# Reading an antibody interface with a WXG100 protein

The target is the WXG100 family type VII secretion target from Micrococcaceae.

Target sequence: MFELSSLRFSVESYIHSVSAMVTDVEAAHAAVNRCQIPDWKGQAKRRYDAARDEASQTMYRTQQSLHDLLACASAALRAIEDQHVRQISGLDLTGVR

Starting antibody Fv, numbered sequentially along each chain: VH: QVQLQESGPGLVKPSETLSLTCTVSGFSISEYWWHWVRQAPGKGLEWLGVIYGGVNTKYNTPFTSRLTISVDTSKNQFSLKLSSVTAADTAVYYCARSGFLAFDHWGQGTLVTVSS VL: EIVLTQSPDFQSVTPKEKVTITCRASQSVAFLLHWYQQKPDQSPKLLIKHISTLQSGIPSRFSGSGSGTDFTLTINSLEAEDAATYYCQQSQSAPSTFGQGTKLEIK

Folding the sequences together gives this model.
């Protein structure tokens, strides 16, 4: 059985880690979009551009997934806060979760 | 009933190291996130850094080369060291706890003046 | 780094009036936007965390709202003891940042 203090700490740490990942992916996404080779033409360039666009789209989808994780973690933090308030007021005598 | 209290010298010479300690009572230092925040006279609040889990730190970008935050769990204290200080480091220094990622407890603040 | 810009910087206000202070973030801070009150020569005090959660002991005339990048602190009927400087703060991303502050004075 977890104490609410330990669970809160874990969710706080998780949010911090995911936020750092968002920052890293955003930086990598911008770097990929800056990878352009001037004065290059032809079929090899078209293949390079397609690969770069695919990498950029993958990074965008990763950002969306990380934001979804932050939303879930934020909801968990709120649920932990609600349980903490109930314990302080003596309304939750079972102490589960 | 003071739960966080800053202590340390109020006057520090330029180029030396500013050293402060926050003494925590009523909470286990291992269960929360512990921050240093400062406020230059007449100015706003500036976050300096955090320590959590006893050893994990994150520092505000301008301070990464000069700032060290540490914990002494046996004394229930955490500390700040800021090296190579200048007059720009003159401020009131606050220690703070965060719970649910908000600063819900603050020390009273201590003024540190950097002057020859 | 996430920049928080408050408006106004300063406001002189008549008692009993409604006061609105805004905070705009340079990128989304999701849920992790908080408001503090600081009276002269005192430590900041947490008023509202997570956009709208009023802290214990804080009068109900204080409320918070907003989402994403735009946030508001409201004092519905200003009282004399509300003269202070108000800060928004985000804890979504390191480094944690504060708005520049809004100073309220009583006319």
């Amino acid at each position: 059985m977890f104490e609410l203090s330990s669970l809160r700490f874990s969710v706080e740490s998780y949010i911090h880690s995911v936020s750092a990942m968002v920052t890293d992916v955003e930086a990598a996404h911008a770097a990929v979009n800056r990878c352009q080779i001037p004065d290059w033409k032809g079929q090899a360039k078209r293949r390079y551009d397609a690969a770069r666009d695919e990498a950029s789209q993958t990074m965008y989808r990763t950002q969306q997934s990380l934001h979804d994780l932050l939303a879930c973690a934020s909801a968990a933090l709120r649920a932990i806060e609600d349980q903490h308030v109930r314990q302080i007021s003596g309304l939750d005598l079972t102490g589960v979760r | 009933q003071v739960q966080l209290q800053e202590s340390g010298p109020g006057l520090v010479k330029p180029s030396e190291t500013l050293s402060l300690t926050c003494t925590v009572s009523g909470f286990s230092i291992s269960e929360y996130w512990w921050h240093w925040v400062r406020q230059a006279p007449g100015k706003g609040l500036e976050w300096l850094g955090v320590i959590y889990g006893g050893v994990n730190t994150k520092y505000n970008t301008p301070f990464t080369s000069r700032l060290t935050i540490s914990v002494d769990t046996s004394k229930n204290q955490f500390s700040l060291k800021l090296s190579s200080v200048t007059a720009a480091d003159t401020a009131v220094y606050y220690c703070a706890r965060s719970g649910f990622l908000a600063f819900d407890h603050w020390g009273q603040g201590t003024l540190v003046t950097v002057s020859s | 780094e996430i920049v928080l810009t408050q408006s106004p910087d300063f406001q002189s206000v008549t008692p009993k009036e409604k006061v609105t202070i805004t905070c705009r973030a340079s990128q989304s801070v999701a849920f992790l936007l908080h408001w503090y009150q600081q009276k002269p020569d005192q430590s900041p005090k947490l008023l509202i965390k997570h956009i709208s959660t009023l802290q214990s002991g804080i009068p109900s005339r204080f409320s918070g709202s907003g989402s994403g990048t735009d946030f508001t602190l409201t004092i519905n009927s200003l009282e004399a003891e509300d003269a202070a400087t108000y800060y928004c703060q985000q804890s979504q991303s390191a480094p944690s940042t504060f708005g520049q502050g809004t100073k309220l004075e009583i006319k």

The structures and binding effects here are computed rather than measured, and may be mistaken.

## The heavy-chain loops and their light-chain neighbours

Step 1. What happens on changing heavy-chain glycine 53 to tryptophan and heavy-chain leucine 101 to tyrosine? Gly53 grazes target Phe9, while Leu101, in CDR-H3, rests against target Glu12, Ile15 and Leu77.

Prediction: The variant is far less likely to bind, by the model. No reliable pose emerges. Either large ring could crowd the interface, and the starting design stays.

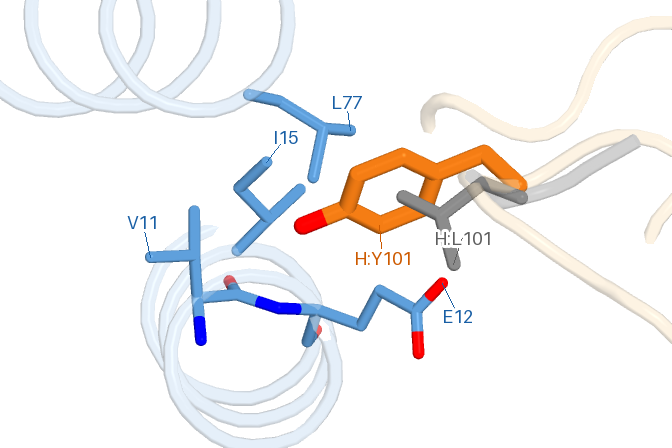
Heavy-chain leucine 101 (gray) to tyrosine (orange), overlaid on the earlier pose with target Val11, Glu12, Ile15 and Leu77 (blue). The close-ups each come from a single predicted structure, whose polar contacts are dashed; a bond that most other predictions lack is treated as absent in the text.

Step 2. What about light-chain leucine 32 to phenylalanine with light-chain serine 52 to leucine? Leu32, in CDR-L1, just reaches target Ile15, and Ser52 has no consistent contact.

Prediction: Predicted affinity falls sharply, and the pair is dropped. The complex cannot be placed with confidence, so a lack of room at position 32 is only a guess.

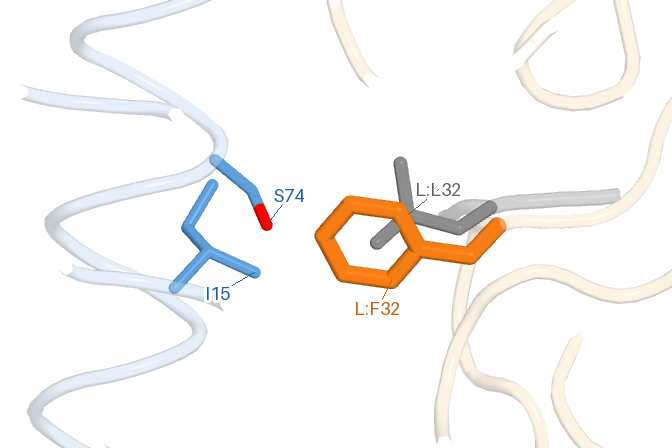
Light-chain leucine 32 to phenylalanine, overlaid on the earlier pose near target Ile15 and Ser74.

Step 3. How do heavy-chain glycine 53 to proline and light-chain proline 95 to tyrosine fare? Gly53, in CDR-H2, brushes target Phe9, while Pro95, in CDR-L3, makes no lasting contact.

Prediction: The modelled interaction gets stronger, and both substitutions carry forward. Neither new residue steadily touches the target, but the pose shifts. Light-chain Phe31 and Gln92 gain packing against target Ile15 and Ser19 respectively, while heavy-chain Trp33 loses some of its own. Proline restricts the backbone, so adding one and removing another may reshape the loops.

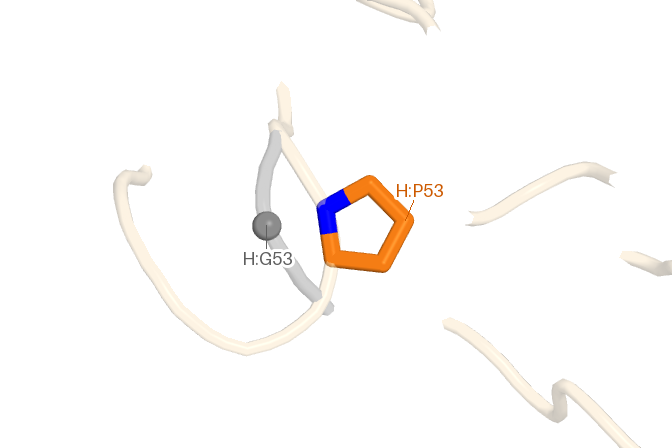
Heavy-chain glycine 53 to proline, with the old binder overlaid on the new pose.

Step 4. What follows from heavy-chain leucine 101 to glycine plus light-chain alanine 94 to lysine? Leu101 now lies against target Glu12, Ile15 and His16, and Ala94 skims that same histidine.

Prediction: The pair is expected to reduce affinity greatly and is set aside. There is no dependable pose, but glycine could leave a hollow where leucine sat, and lysine may fit poorly beside the histidine.

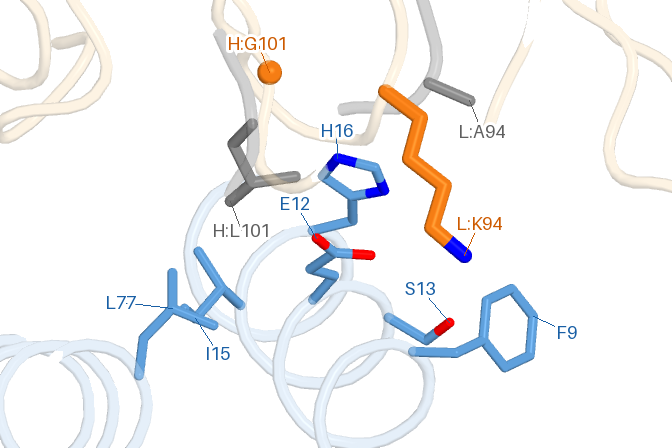
Heavy-chain leucine 101 to glycine and light-chain alanine 94 to lysine, overlaid on the earlier pose near target Glu12, Ile15 and His16.

Step 5. What if heavy-chain leucine 101 to serine accompanies light-chain glutamine 92 to serine? Leu101 covers the same patch, while Gln92 hydrogen-bonds to target Thr23 and the backbone of target Ser19.

Prediction: The modelled interaction gets much weaker, and neither is kept. The pose is unresolved. Serine is probably too short to replace either leucine's nonpolar surface or glutamine's polar reach.

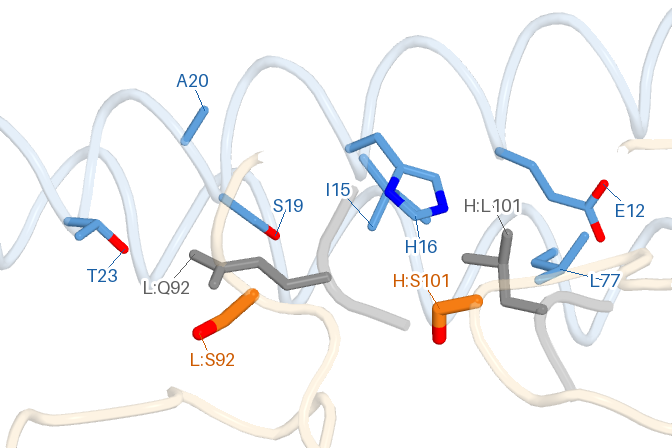
Light-chain glutamine 92 to serine and heavy-chain leucine 101 to serine, with target Ile15, His16, Ser19 and Thr23.

## Around target Ile15, His16 and Thr23

Step 6. What does light-chain serine 91 to glutamate do alone? Ser91, in CDR-L3, makes only glancing contact with target His16.

Prediction: Predicted affinity rises, making this the best design so far. Glu91 hydrogen-bonds to target His16, plausibly because its longer side chain brings an acceptor within reach of the ring. Light-chain Ala94 also settles against that histidine, and heavy-chain Leu101 regains target Leu77.

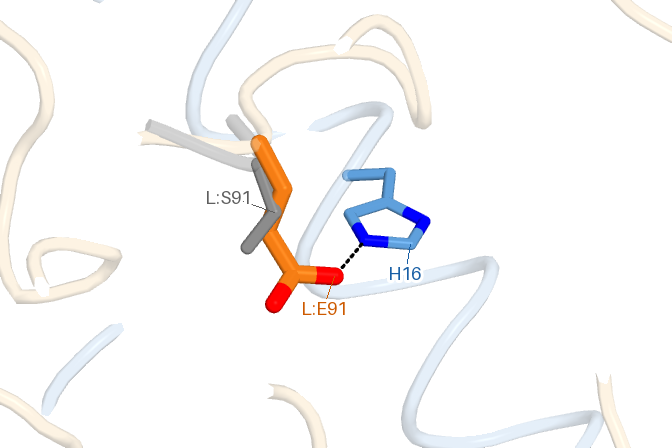
Light-chain serine 91 to glutamate, beside target His16.

Step 7. How about heavy-chain leucine 101 to aspartate and light-chain serine 28 to aspartate? Leu101 contacts target Glu12, Ile15, His16 and Leu77, and the Ser28 backbone hydrogen-bonds to target Thr23.

Prediction: By the model, this variant is much less likely to bind, and it is discarded. No trustworthy pose results. Burying a negative charge among nonpolar residues and beside a glutamate is probably costly, though the light-chain substitution may contribute.

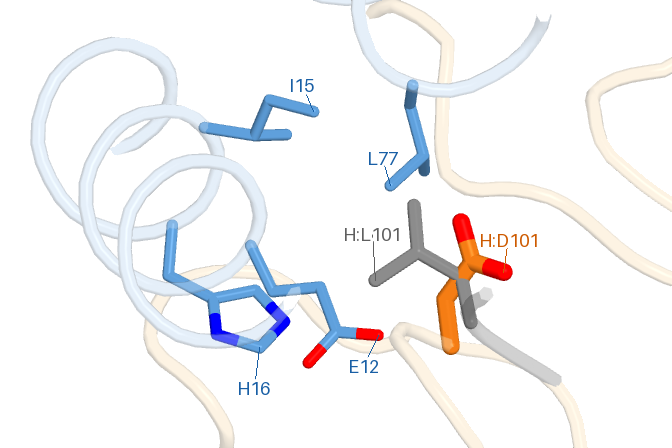
Heavy-chain leucine 101 to aspartate, overlaid on the earlier pose with target Glu12, Ile15, His16 and Leu77.

Step 8. What comes of heavy-chain tyrosine 32 to phenylalanine with light-chain leucine 32 to tyrosine? The original tyrosine leans on target Arg8, and the leucine on target Ile15.

Prediction: Predicted affinity falls steeply, so both originals stay. The binding geometry is uncertain. As in step 2, a ring at light-chain position 32 may be too bulky, but neither step tests that alone.

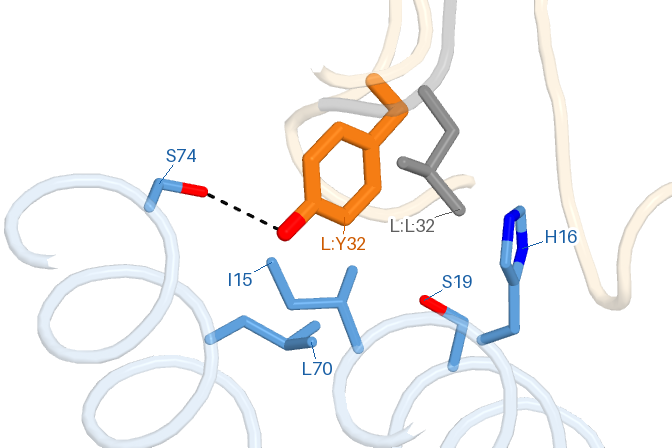
Light-chain leucine 32 to tyrosine, with target Ile15, His16, Ser19, Leu70 and Ser74.

Step 9. What is the effect of light-chain glutamine 27 to leucine? Gln27, in CDR-L1, sits against target Thr23.

Prediction: The modelled interaction is about unchanged, and Gln27 stays. Leu27 meets target Glu26 instead, and the backbone hydrogen bond from light-chain Ser28 moves there from target Thr23. Contacts around target Ser19 and Ala20 also rearrange, so gains may simply offset losses.

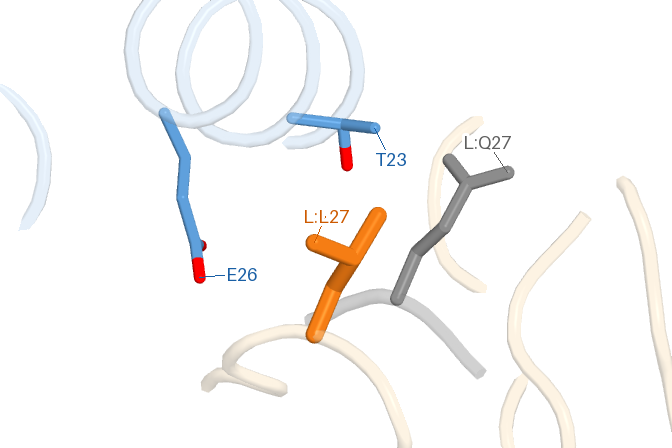
Light-chain glutamine 27 to leucine, with target Thr23 and Glu26.

## CDR-H1 and the light-chain loops

Step 10. How does the design respond to heavy-chain tryptophan 33 to alanine and light-chain alanine 94 to phenylalanine? Trp33 presses against target Phe9 and hydrogen-bonds to target Glu12. Ala94 contacts target His16.

Prediction: These substitutions are expected to reduce affinity markedly and are not kept. Ala33 hardly reaches target Arg8 and Phe9. Phe94 contacts target Ser13 and His16, but light-chain Glu91 loses its hydrogen bond to that histidine. The added ring apparently cannot repay these losses.

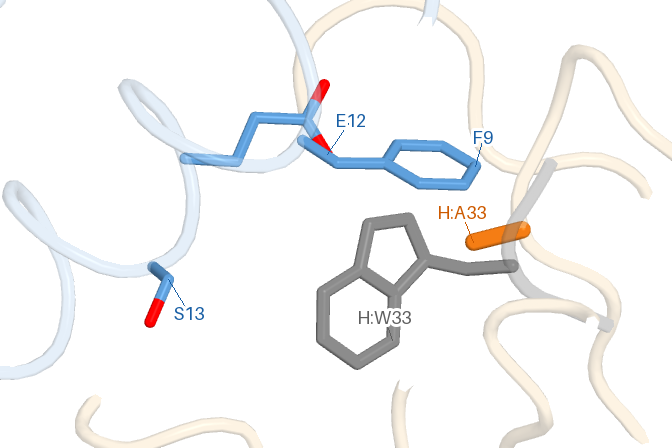
Heavy-chain tryptophan 33 to alanine, with target Phe9, Glu12 and Ser13.

Step 11. What about heavy-chain glutamate 31 to methionine with light-chain phenylalanine 31 to threonine? Glu31 touches target Ser5 and hydrogen-bonds through its backbone to target Arg8. Phe31 spans target Ile15 and Ser74.

Prediction: The modelled interaction gets far weaker, and the pair is left behind. No pose is convincing. Threonine probably covers less surface than the phenyl ring, though methionine's share is unknown.

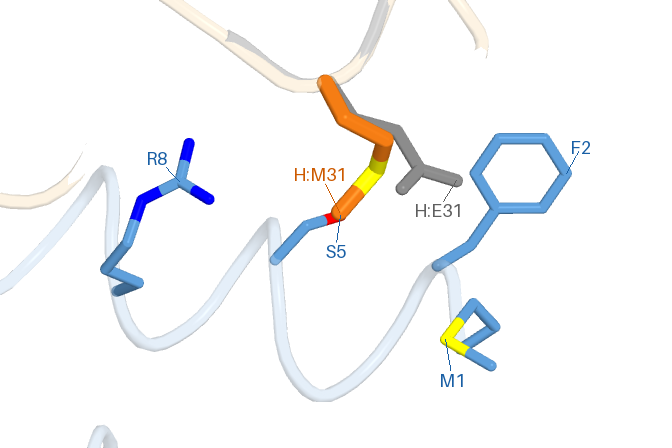
Heavy-chain glutamate 31 to methionine, overlaid on the earlier pose with target Met1, Phe2, Ser5 and Arg8.

Step 12. What happens with heavy-chain glutamate 31 to glutamine and light-chain serine 93 to glycine? Glu31 contacts target Ser5 and Arg8, while Ser93 lightly brushes target His16, Ser19 and Ala20.

Prediction: The pair is expected to enhance affinity and joins the best design so far. Gln31 keeps the backbone bond to target Arg8, and the Gly93 backbone bonds to target Ser19. Heavy-chain Trp33 gains packing against target Glu12 and His16 as heavy-chain Leu101 gives it up. Glycine may let CDR-L3 lie closer to the helix, but the credit cannot be divided.

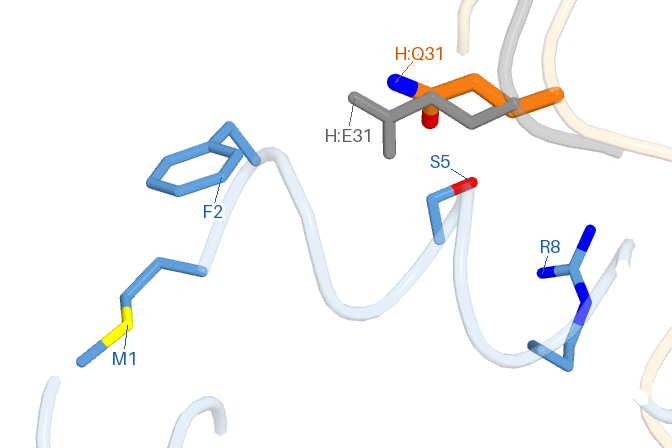
Heavy-chain glutamate 31 to glutamine, with target Met1, Phe2, Ser5 and Arg8.

Step 13. How do heavy-chain tryptophan 33 to alanine and light-chain glycine 93 to serine play out? Trp33 now engages target Phe9, Glu12 and His16, and Gly93 bonds to target Ser19.

Prediction: Predicted affinity falls a long way, and neither carries forward. Both new residues make only faint contact, and both positions lose their hydrogen bonds. Together with step 10, this suggests that the tryptophan is an anchor, although it is never replaced alone.

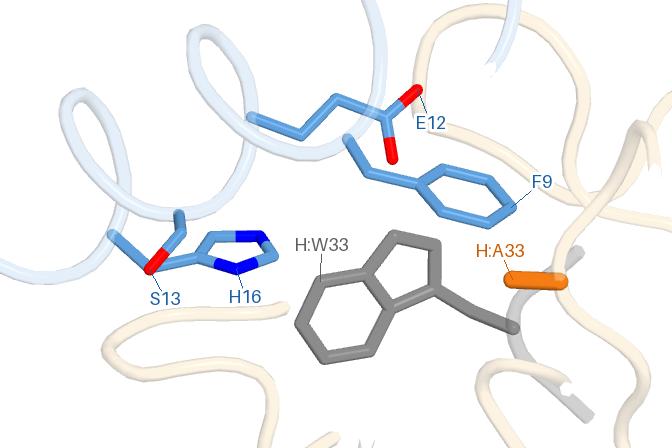
Heavy-chain tryptophan 33 to alanine, with target Phe9, Glu12, Ser13 and His16.

## CDR-L3 and CDR-H3 against the helices

Step 14. What does light-chain glycine 93 to lysine do by itself? Gly93 meets target Ser19 through its backbone.

Prediction: The design is less likely to bind, by the model, so glycine stays. Lys93 rests on target Ala20 without the bond to Ser19, and heavy-chain Trp33 loses packing against target Glu12 and His16. A long side chain here may nudge the antibody out of its closer fit.

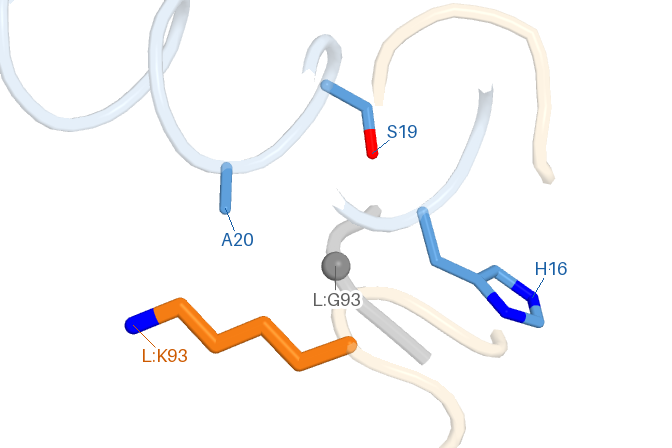
Light-chain glycine 93 to lysine, with target His16, Ser19 and Ala20.

Step 15. What follows from heavy-chain phenylalanine 100 to arginine and light-chain serine 28 to asparagine? Phe100 nestles among target Arg8, Leu77, Ile80, Glu81 and His84, with its backbone bonded to target Glu12. Ser28 now hydrogen-bonds to target Glu26.

Prediction: The modelled interaction gets much weaker, and both are dropped. No clear pose is found. Arginine may suit this partly nonpolar pocket poorly, especially beside target Arg8, while asparagine could disturb the bonds to Glu26.

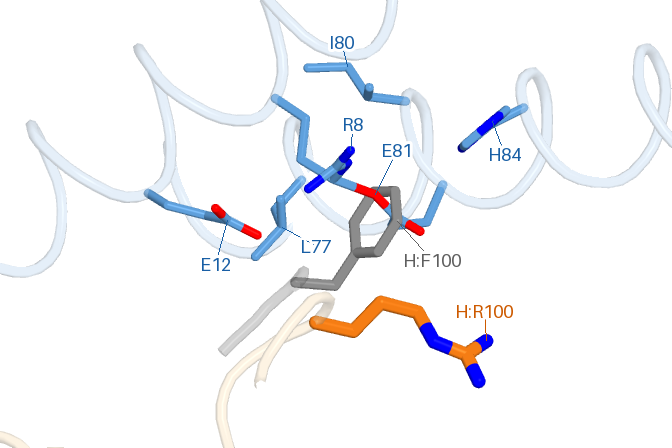
Heavy-chain phenylalanine 100 to arginine, with target Arg8, Glu12, Leu77, Ile80, Glu81 and His84.

Step 16. What comes of heavy-chain valine 55 to threonine with light-chain glycine 93 to leucine? Val55 lies against target Phe9, and Gly93 bonds to target Ser19.

Prediction: Predicted affinity falls sharply, leaving the best design so far unchanged. Thr55 has no stable contact, and Leu93 trades the backbone bond for packing against target His16 and Ala20. Added polarity beside target Phe9 and added bulk in CDR-L3 could both be responsible.

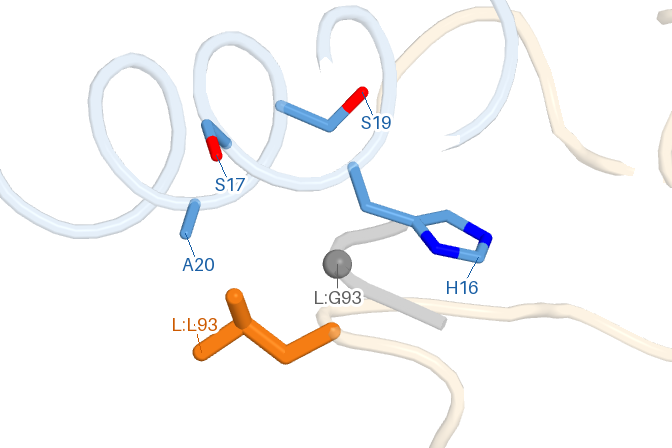
Light-chain glycine 93 to leucine, with target His16, Ser17, Ser19 and Ala20.

## The whole interface

The best design overall comes from step 12, with predicted affinity far above the start. It carries heavy-chain Gln31 and Pro53, and light-chain Glu91, Gly93 and Tyr95.

Final sequence: VH: QVQLQESGPGLVKPSETLSLTCTVSGFSISQYWWHWVRQAPGKGLEWLGVIYPGVNTKYNTPFTSRLTISVDTSKNQFSLKLSSVTAADTAVYYCARSGFLAFDHWGQGTLVTVSS VL: EIVLTQSPDFQSVTPKEKVTITCRASQSVAFLLHWYQQKPDQSPKLLIKHISTLQSGIPSRFSGSGSGTDFTLTINSLEAEDAATYYCQQEQGAYSTFGQGTKLEIK

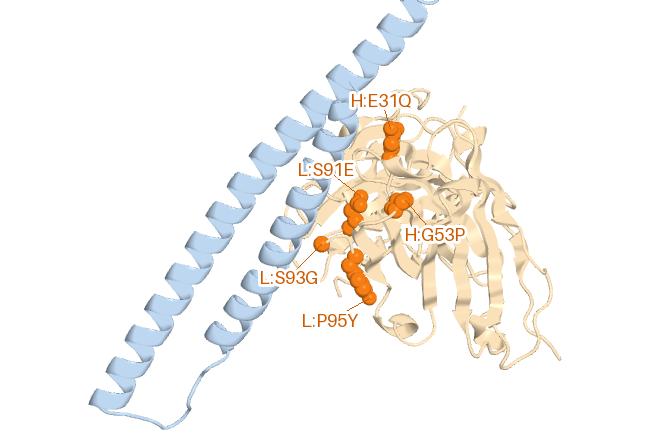
The final complex, with the target pale blue, the binder pale orange and side chains that differ from the start as orange spheres.

The predictions favor an aromatic and nonpolar heavy-chain core: Trp33 against target Phe9, Glu12 and His16, Phe100 between target Arg8 and the helix bearing Leu77 and Ile80, and Leu101 against target Ile15 and Leu77. Heavy-chain Tyr52 and Val55 help cover target Phe9, while light-chain Phe31 and Leu32 cover target Ile15.

Beside that core, they favor light-chain hydrogen bonding: Glu91 at target His16 (through its backbone in the final model), Gln92 at target Ser19 and Thr23, Gly93 at target Ser19, and Ser28 at target Glu26. Light-chain position 27 accepts either glutamine or leucine.

They disfavor shrinking heavy-chain Trp33, charging heavy-chain position 100, replacing heavy-chain Leu101 with a tiny, polar or aromatic residue, and adding bulk at light-chain positions 32 or 93. Of these warnings, only lysine at position 93 is tested alone, and the rest are inferred from paired substitutions.